# Reshaping a minibinder against a beta-barrel assembly-enhancing protease

A binder for this site on the beta-barrel assembly-enhancing protease of *Methylobacterium oxalidis* must cover hydrophobic helical surfaces while accommodating the charged side chains around them. Our starting design approaches the problem with 82 residues and two helices. All structures and outcomes here come from computation, not laboratory measurement.

Target sequence: MTLTRLKKPDAALSEFRRAAELEPDGARYAYVLAVALNSSGQGDQAMAVLKEGLARHPGDRDILSALIAFNRAVGDNGSALAYAERLAAIMPDDRNLATLIQQLREAMPK

Starting binder: SSSSSSSSSSRRLSRRFLIRFAYRMYRNLIEASFEIFRRLIRRRRREDKGGGRRAIREAYREFDDLLEFIEEFYRNMMRRIQ

Computed backbone of the complex, before any changes:
């Protein structure tokens, strides 16, 4: 566990959580809270925060990017692909994203 | 079809996407931390209970810890990508 090494990141996490609660319409705070949760080993909560933030901000590129990365990290390539396709609709000319989508499709069992 | 050539190119290009994501995440974490810090300072000044200067010093220490956490997080993420 890396919390001791990072000198009580629980205090920082608490402040990120408070900010997200006070401004639920702020896409940035949901994104930042989710990143902090994931880095502290609370990936399930990070995923929940991102999904709630996406519901409020369906086109937020940072939330979509985090959902892609976090679902890939836990091996859920199906969810990562779905979010990547939503992001591609917003960023249709991004060749790096298009290539990531193809990689995710090739990794899917069929 | 060029699946083998595509696989080699796709690993390189998807790494570039992850690098861009990591950098944007780092920048967003820093900016959000400054916004959170301003709110924490403002809140502790309003509460103005005995030891107000102590509460402000504690806020600065918490902010320094947060910045160290963010920098180590970014460094670790870049190491995993590269």
């Amino acid at each position: 566990m890396t919390l001791t090494r990072l000198k009580k990141p629980d205090a920082a996490l608490s402040e990120f959580r408070r900010a997200a609660e006070l401004e639920p319409d702020g896409a940035r705070y949901a994104y930042v809270l989710a990143v902090a949760l994931n880095s502290s080993g609370q990936g399930d909560q990070a995923m929940a925060v991102l999904k709630e933030g996406l519901a409020r901000h369906p086109g937020d590129r940072d939330i979509l990017s985090a959902l892609i990365a976090f679902n890939r990290a836990v091996g859920d390539n199906g969810s990562a692909l779905a979010y990547a396709e939503r992001l591609a609709a917003i960023m249709p000319d991004d060749r790096n994203l298009a290539t990531l989508i193809q990689q995710l499709r090739e990794a899917m069992p069929k | 079809s060029s699946s083998s050539s595509s696989s080699s190119s796709s690993r390189r290009l998807s790494r570039r996407f992850l690098i861009r994501f990591a950098y944007r995440m780092y920048r967003n974490l820093i900016e959000a931390s400054f916004e959170i810090f301003r709110r924490l300072i403002r809140r502790r000044r309003r509460e103005d209970k005995g030891g107000g200067r102590r509460a402000i010093r504690e806020a600065y220490r918490e902010f320094d810890d947060l910045l160290e956490f963010i920098e180590e997080f970014y460094r670790n993420m870049m190491r995993r990508i590269q």

Each round alters the parent sequence, the best design so far, which is replaced only by a predicted improvement. Substituted residues belong to the binder, and the partners they touch belong to the target.

## Round 1: glutamate in place of Ser10

Ser10, in the first helix, grazes the target's Thr99 and Gln103. Taken alone, this variant is predicted to bind about as tightly as the parent sequence. Glutamate rests against Thr99 but approaches Glu106, so repulsion may offset the packing.

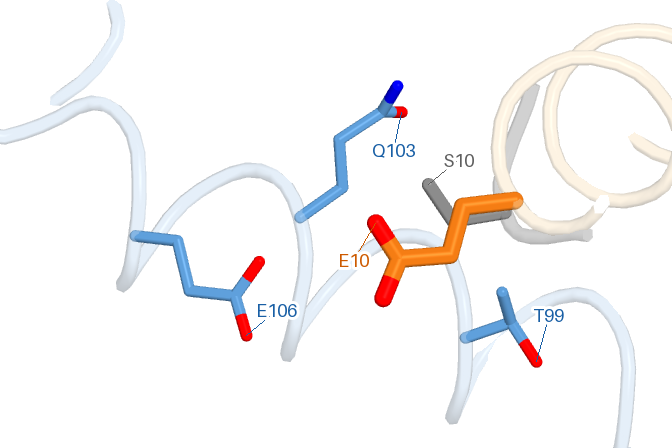
Glutamate (orange) in place of Ser10 (gray), with target Thr99, Gln103 and Glu106 (blue). The close-ups each come from a single predicted structure, whose polar contacts are dashed; the text follows the consensus of the predictions, so the two can differ.

## Round 2: asparagine in place of Ser2, tryptophan in place of Phe69

Ser2, in the opening loop, has no lasting partner; Phe69, in the second helix, touches Pro9. As for this pair, the binder ends up binding better in the model, and both substitutions carry forward. Tryptophan reaches Leu6, Pro9, Ala12 and Ala36, while asparagine stays unengaged. The larger ring plausibly helps, though neither change is tested separately.

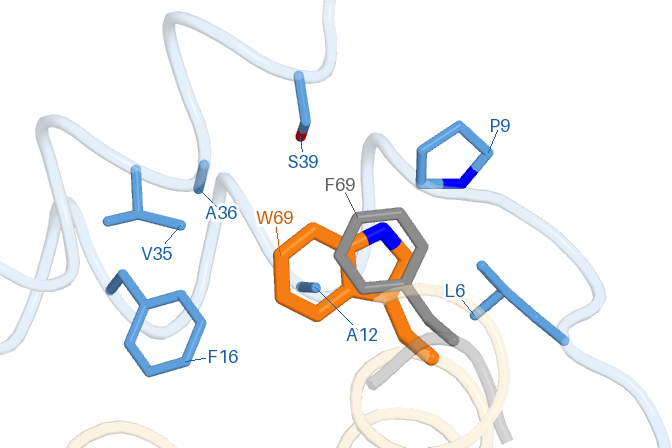
Tryptophan in place of Phe69, with target Leu6, Pro9, Ala12 and Ala36.

## Round 3: tryptophan in place of Phe17

Phe17, in the first helix, lies against Ser65, Ile68 and Leu100. Against the parent sequence, predicted binding is stronger, so tryptophan stays. It keeps those partners and adds Ala69, Asn96 and Leu97, suggesting that its broad indole ring fills space phenylalanine leaves open.

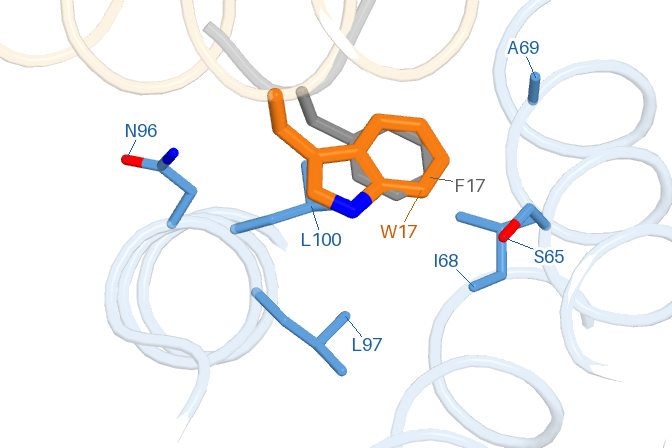
Tryptophan in place of Phe17, with target Ser65, Ile68, Ala69, Asn96, Leu97 and Leu100.

## Round 4: isoleucine in place of Glu31

Glu31, midway along the first helix, packs against Arg28 and forms a salt bridge with it. The computed verdict is an improvement, and isoleucine is kept. The packing survives without the bridge. Perhaps a nonpolar neighbor suits arginine's hydrocarbon stem, but the contacts alone do not explain the gain.

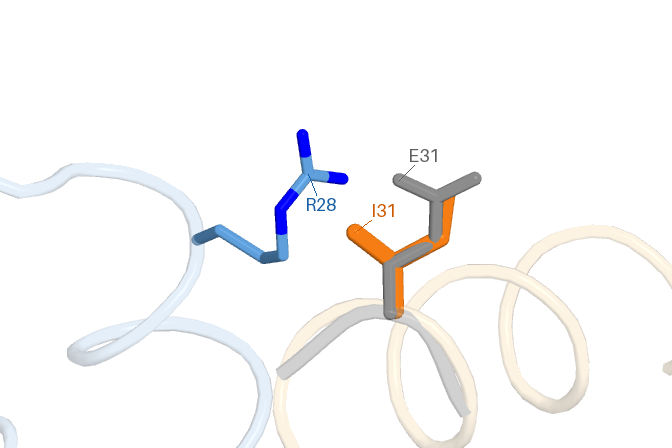
Isoleucine in place of Glu31, with target Arg28.

## Round 5: isoleucine in place of Leu13

Leu13, early in the first helix, touches Gln103. Placed in the parent sequence, isoleucine leaves predicted binding about where it was. It meets Arg72 and Leu100 instead, apparently an even trade.

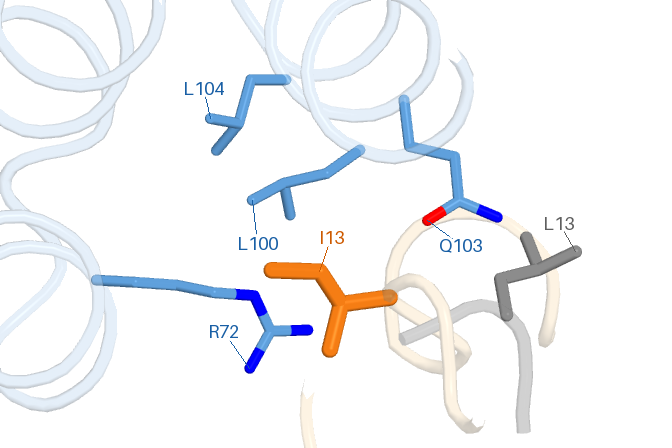
Isoleucine in place of Leu13, with target Arg72, Leu100 and Gln103.

## Round 6: tyrosine in place of Glu62

Glu62, in the second helix, sits near the similarly charged Glu15. In brief, the prediction is far worse. Tyrosine finds no stable partner, and binder residues Leu29, Glu35 and Ile36 lose contacts with Phe16, Tyr29 and Ala19, respectively. That wider disturbance may outweigh any relief of repulsion.

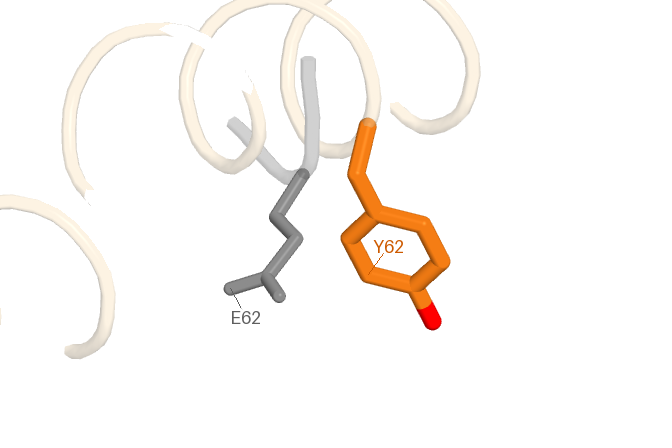
Tyrosine in place of Glu62, with the old binder overlaid on the new pose.

## Round 7: isoleucine in place of Arg43, aspartate in place of Glu68

Arg43, late in the first helix, lies near positive Arg18; Glu68, in the second, has no persistent contact. Taken together, these substitutions are expected to match the parent sequence's binding. Neither new residue engages the target, suggesting the arginine repulsion costs little.

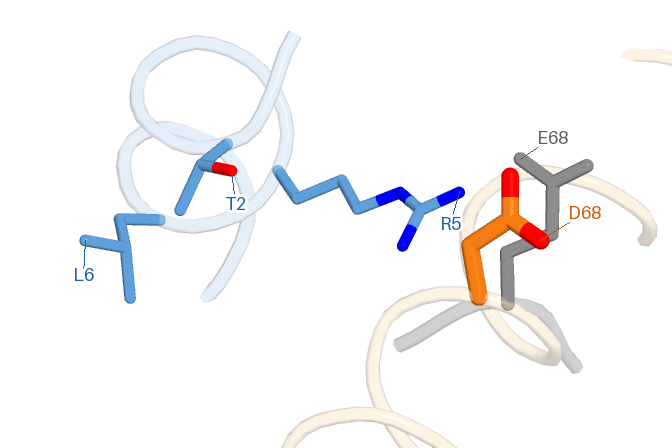
Aspartate in place of Glu68, with target Thr2, Arg5 and Leu6.

## Round 8: aspartate in place of Ser14, valine in place of Ile31

Ser14, in the first helix, hydrogen-bonds to Arg72 and Gln103; Ile31 leans on Arg28. As for this pair, modelled binding ends up much as before. Aspartate exchanges those hydrogen bonds for contact with Thr99, while valine still reaches Arg28, probably doing isoleucine's job.

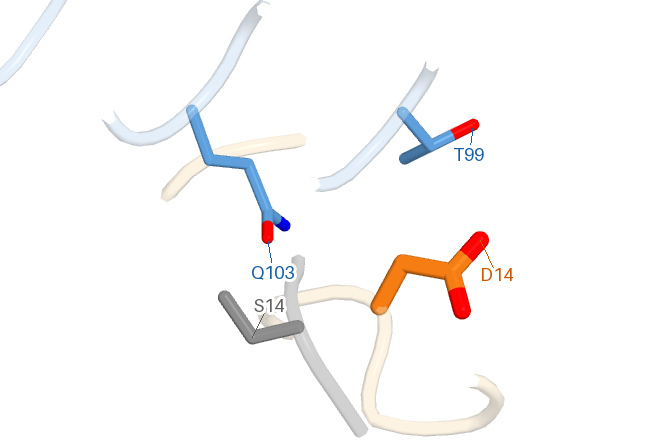
Aspartate in place of Ser14, with target Thr99 and Gln103 and the old binder overlaid on the new pose.

## Round 9: glutamate in place of Arg24

Arg24, in the first helix, only brushes Tyr31 and Asp62. Against the parent sequence, predicted binding is equivalent. Glutamate brings negative charge near Asp62, a repulsion that water may soften.

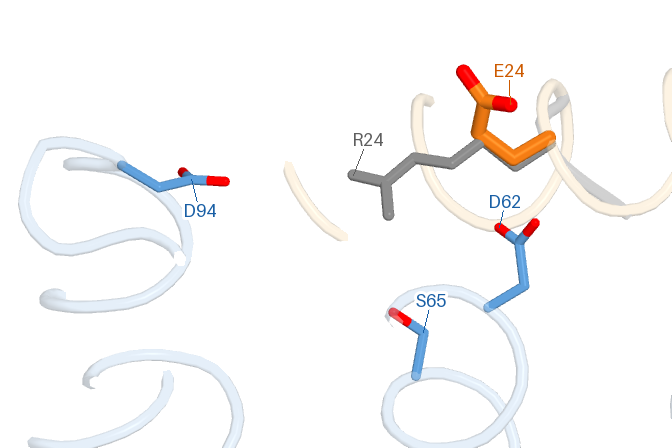
Glutamate in place of Arg24, with target Asp62, Ser65 and Asp94.

## Round 10: phenylalanine in place of Arg20

Arg20, one turn earlier, forms a salt bridge with Asp94. The computed verdict is a neutral change. Phenylalanine makes no lasting contact, while binder Arg39 gains packing against Glu23. The lost bridge seems dispensable or compensated.

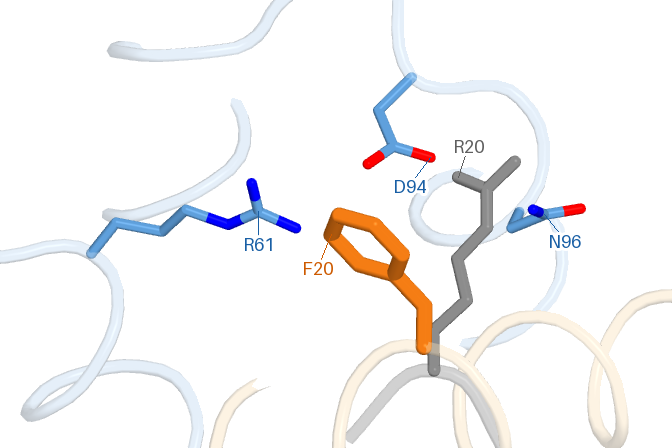
Phenylalanine in place of Arg20, with target Arg61, Asp94 and Asn96.

## Round 11: tyrosine in place of Leu29, aspartate in place of Ile36

On the first helix, Leu29 nestles among Phe16, Val32 and Val35, and Ile36 covers Phe16 and Ala19. Placed in the parent sequence, the pair shifts predicted binding sharply for the worse. The binder can no longer be positioned reliably. Tyrosine may crowd this hydrophobic patch, and burying aspartate's charge is costly; either could be responsible.

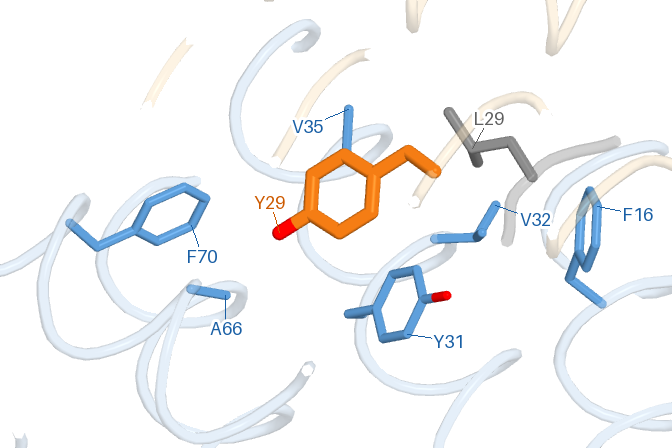
Tyrosine in place of Leu29, with target Phe16, Tyr31, Val32 and Val35.

## Round 12: valine in place of Ile19, leucine in place of Ile30

Neither first-helix isoleucine consistently touches the target. In a word, the prediction is neutral. Their replacements also stay clear, which probably explains the tolerance.

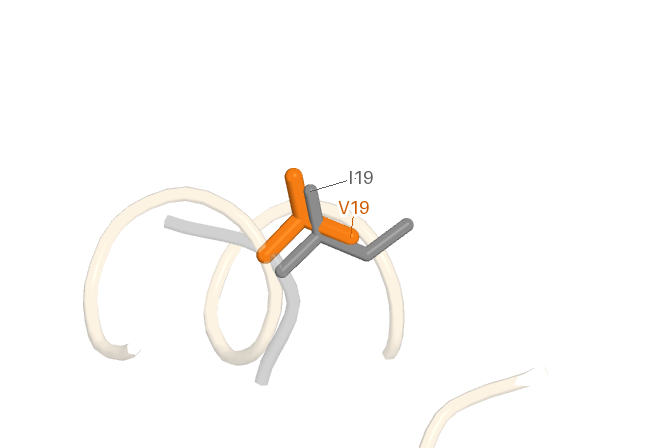
Valine in place of Ile19.

## Round 13: aspartate in place of Asn28, glutamine in place of Asp65

Asn28, in the first helix, hydrogen-bonds to Arg28 and Asp62 and rests against Arg28 and Tyr31; Asp65, in the second, skims Lys8. Taken as a whole, this variant is predicted to bind far less tightly than the parent sequence.

Aspartate keeps Tyr31 but loses the hydrogen bonds and faces negative Asp62. Binder Leu29 and Ile31 also lose their packing against Phe16 and Arg28, respectively. Since glutamine still just skims Lys8, swapping a hydrogen-bond donor for a repelling charge is the likelier cause.

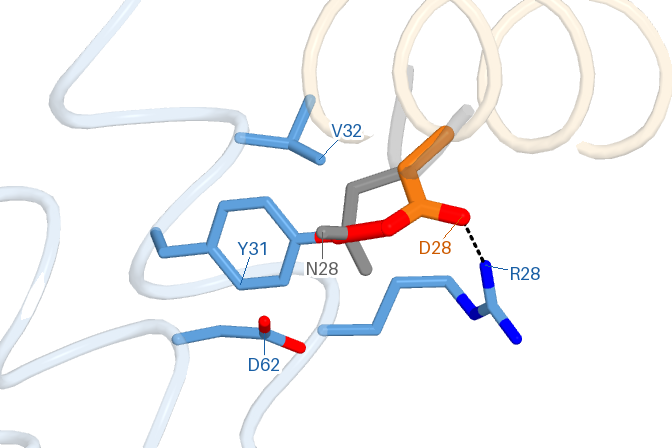
Aspartate in place of Asn28, with target Arg28, Tyr31 and Asp62.

## Round 14: isoleucine in place of Ser14, arginine in place of Glu62

Ser14 hydrogen-bonds to Arg72 and Gln103, and Glu62 remains near Glu15. As for these substitutions, the binder ends up with better predicted binding, and both carry forward.

Isoleucine lies against Thr99, Leu100 and Gln103. Arginine forms a salt bridge with Glu15, despite nearby Arg18. Elsewhere, binder Leu66 gains contact with Glu15, and binder Trp69 loses Pro9. Added packing and charge complementarity may both contribute, in unknown shares.

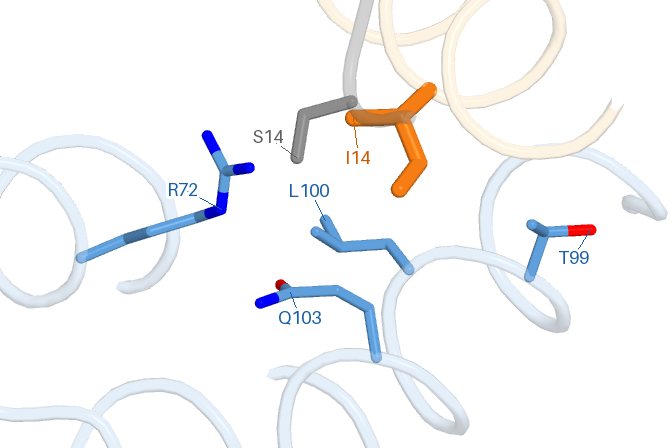
Isoleucine in place of Ser14, with target Arg72, Thr99, Leu100 and Gln103.

## Round 15: tryptophan in place of Ser3, threonine in place of Ile19

Neither loop residue Ser3 nor helical Ile19 has a regular partner. Against the parent sequence, expected binding is equivalent. Both replacements remain unengaged, so even a large ring apparently adds nothing here.

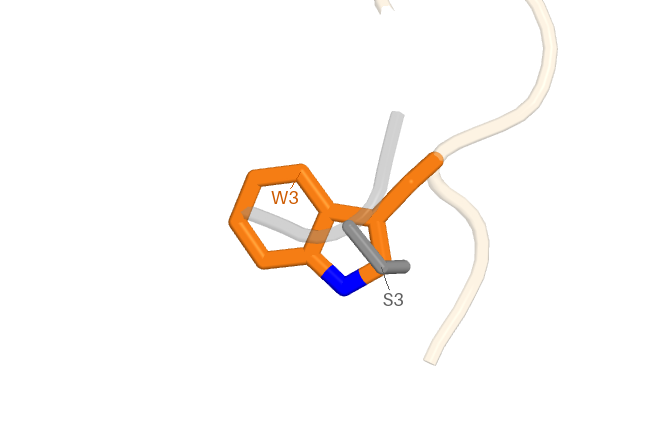
Tryptophan in place of Ser3.

## Round 16: leucine in place of Ser6

Ser6, also in the loop, makes no sustained contact. The computed verdict is a neutral change. Leucine reaches Gln103, but a contact from a presumably flexible segment may be worth little.

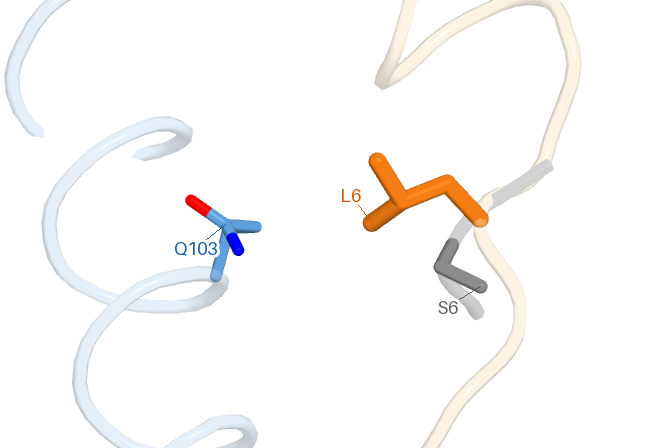
Leucine in place of Ser6, with target Gln103.

## Round 17: glutamine in place of Arg16

Arg16, in the first helix, lightly touches Asn96. Placed in the parent sequence, glutamine leaves modelled binding essentially unchanged. It hydrogen-bonds to Asn96, perhaps merely replacing bonds to water.

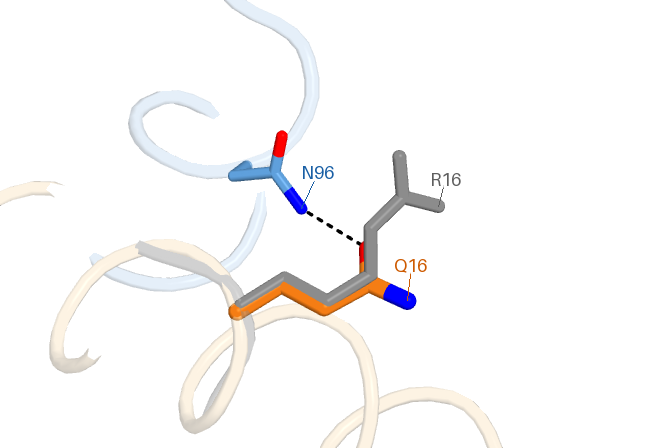
Glutamine in place of Arg16, with target Asn96.

## Round 18: asparagine in place of Leu29, glutamate in place of Arg61

Leu29 contacts Phe16, Val32 and Val35; Arg61, in the second helix, has no steady partner. In brief, the prediction is far worse, and no dependable binding arrangement emerges. A polar amide in the hydrophobic patch is the likelier cause, consistent with round 11, although Leu29 is never changed alone.

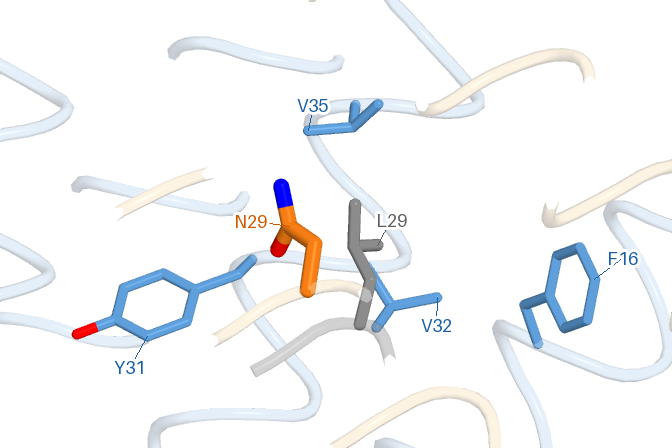
Asparagine in place of Leu29, with target Phe16, Tyr31, Val32 and Val35.

## The resulting design

The best design comes from round 14 and is predicted to bind far better than the start, with a confidently modelled interface. Its new residues are Asn2, Ile14, Trp17, Ile31, Arg62 and Trp69.

Final binder: SNSSSSSSSSRRLIRRWLIRFAYRMYRNLIIASFEIFRRLIRRRRREDKGGGRRAIREAYRRFDDLLEWIEEFYRNMMRRIQ

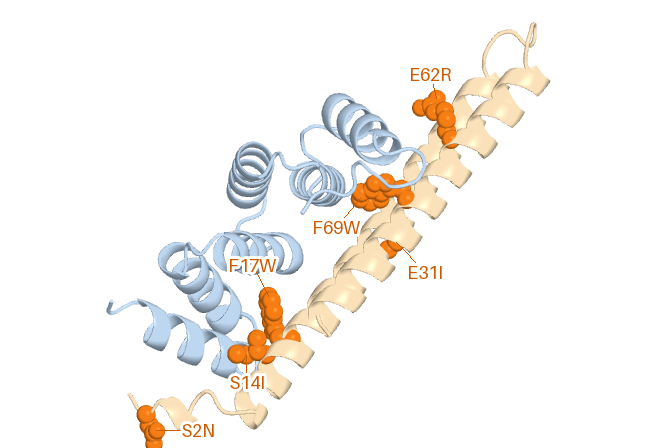
The final complex, with the target pale blue, the binder pale orange and substituted side chains as orange spheres.

## What this target wants from a binder

The predictions favor hydrophobic coverage along the binder's first helix. The clearest evidence supports tryptophan at 17, against target Ile68, Leu97 and Leu100, and a branched nonpolar residue at 31, beside target Arg28. Binder Phe21 and Met25 also pack into the interface but go untested. Paired substitutions suggest keeping aliphatic residues at 29 and 36 over target Phe16, and choosing isoleucine at 14 and tryptophan at 69.

Among polar residues, the predictions favor a neutral amide at binder position 28, bonding to target Arg28 and Asp62, and arginine at 62, opposite target Glu15, again on paired evidence. They disfavor tyrosine at 62 and, less certainly, negative charge at 28 or polar replacements at 29 and 36. Extra bulk in the opening loop brings no predicted gain.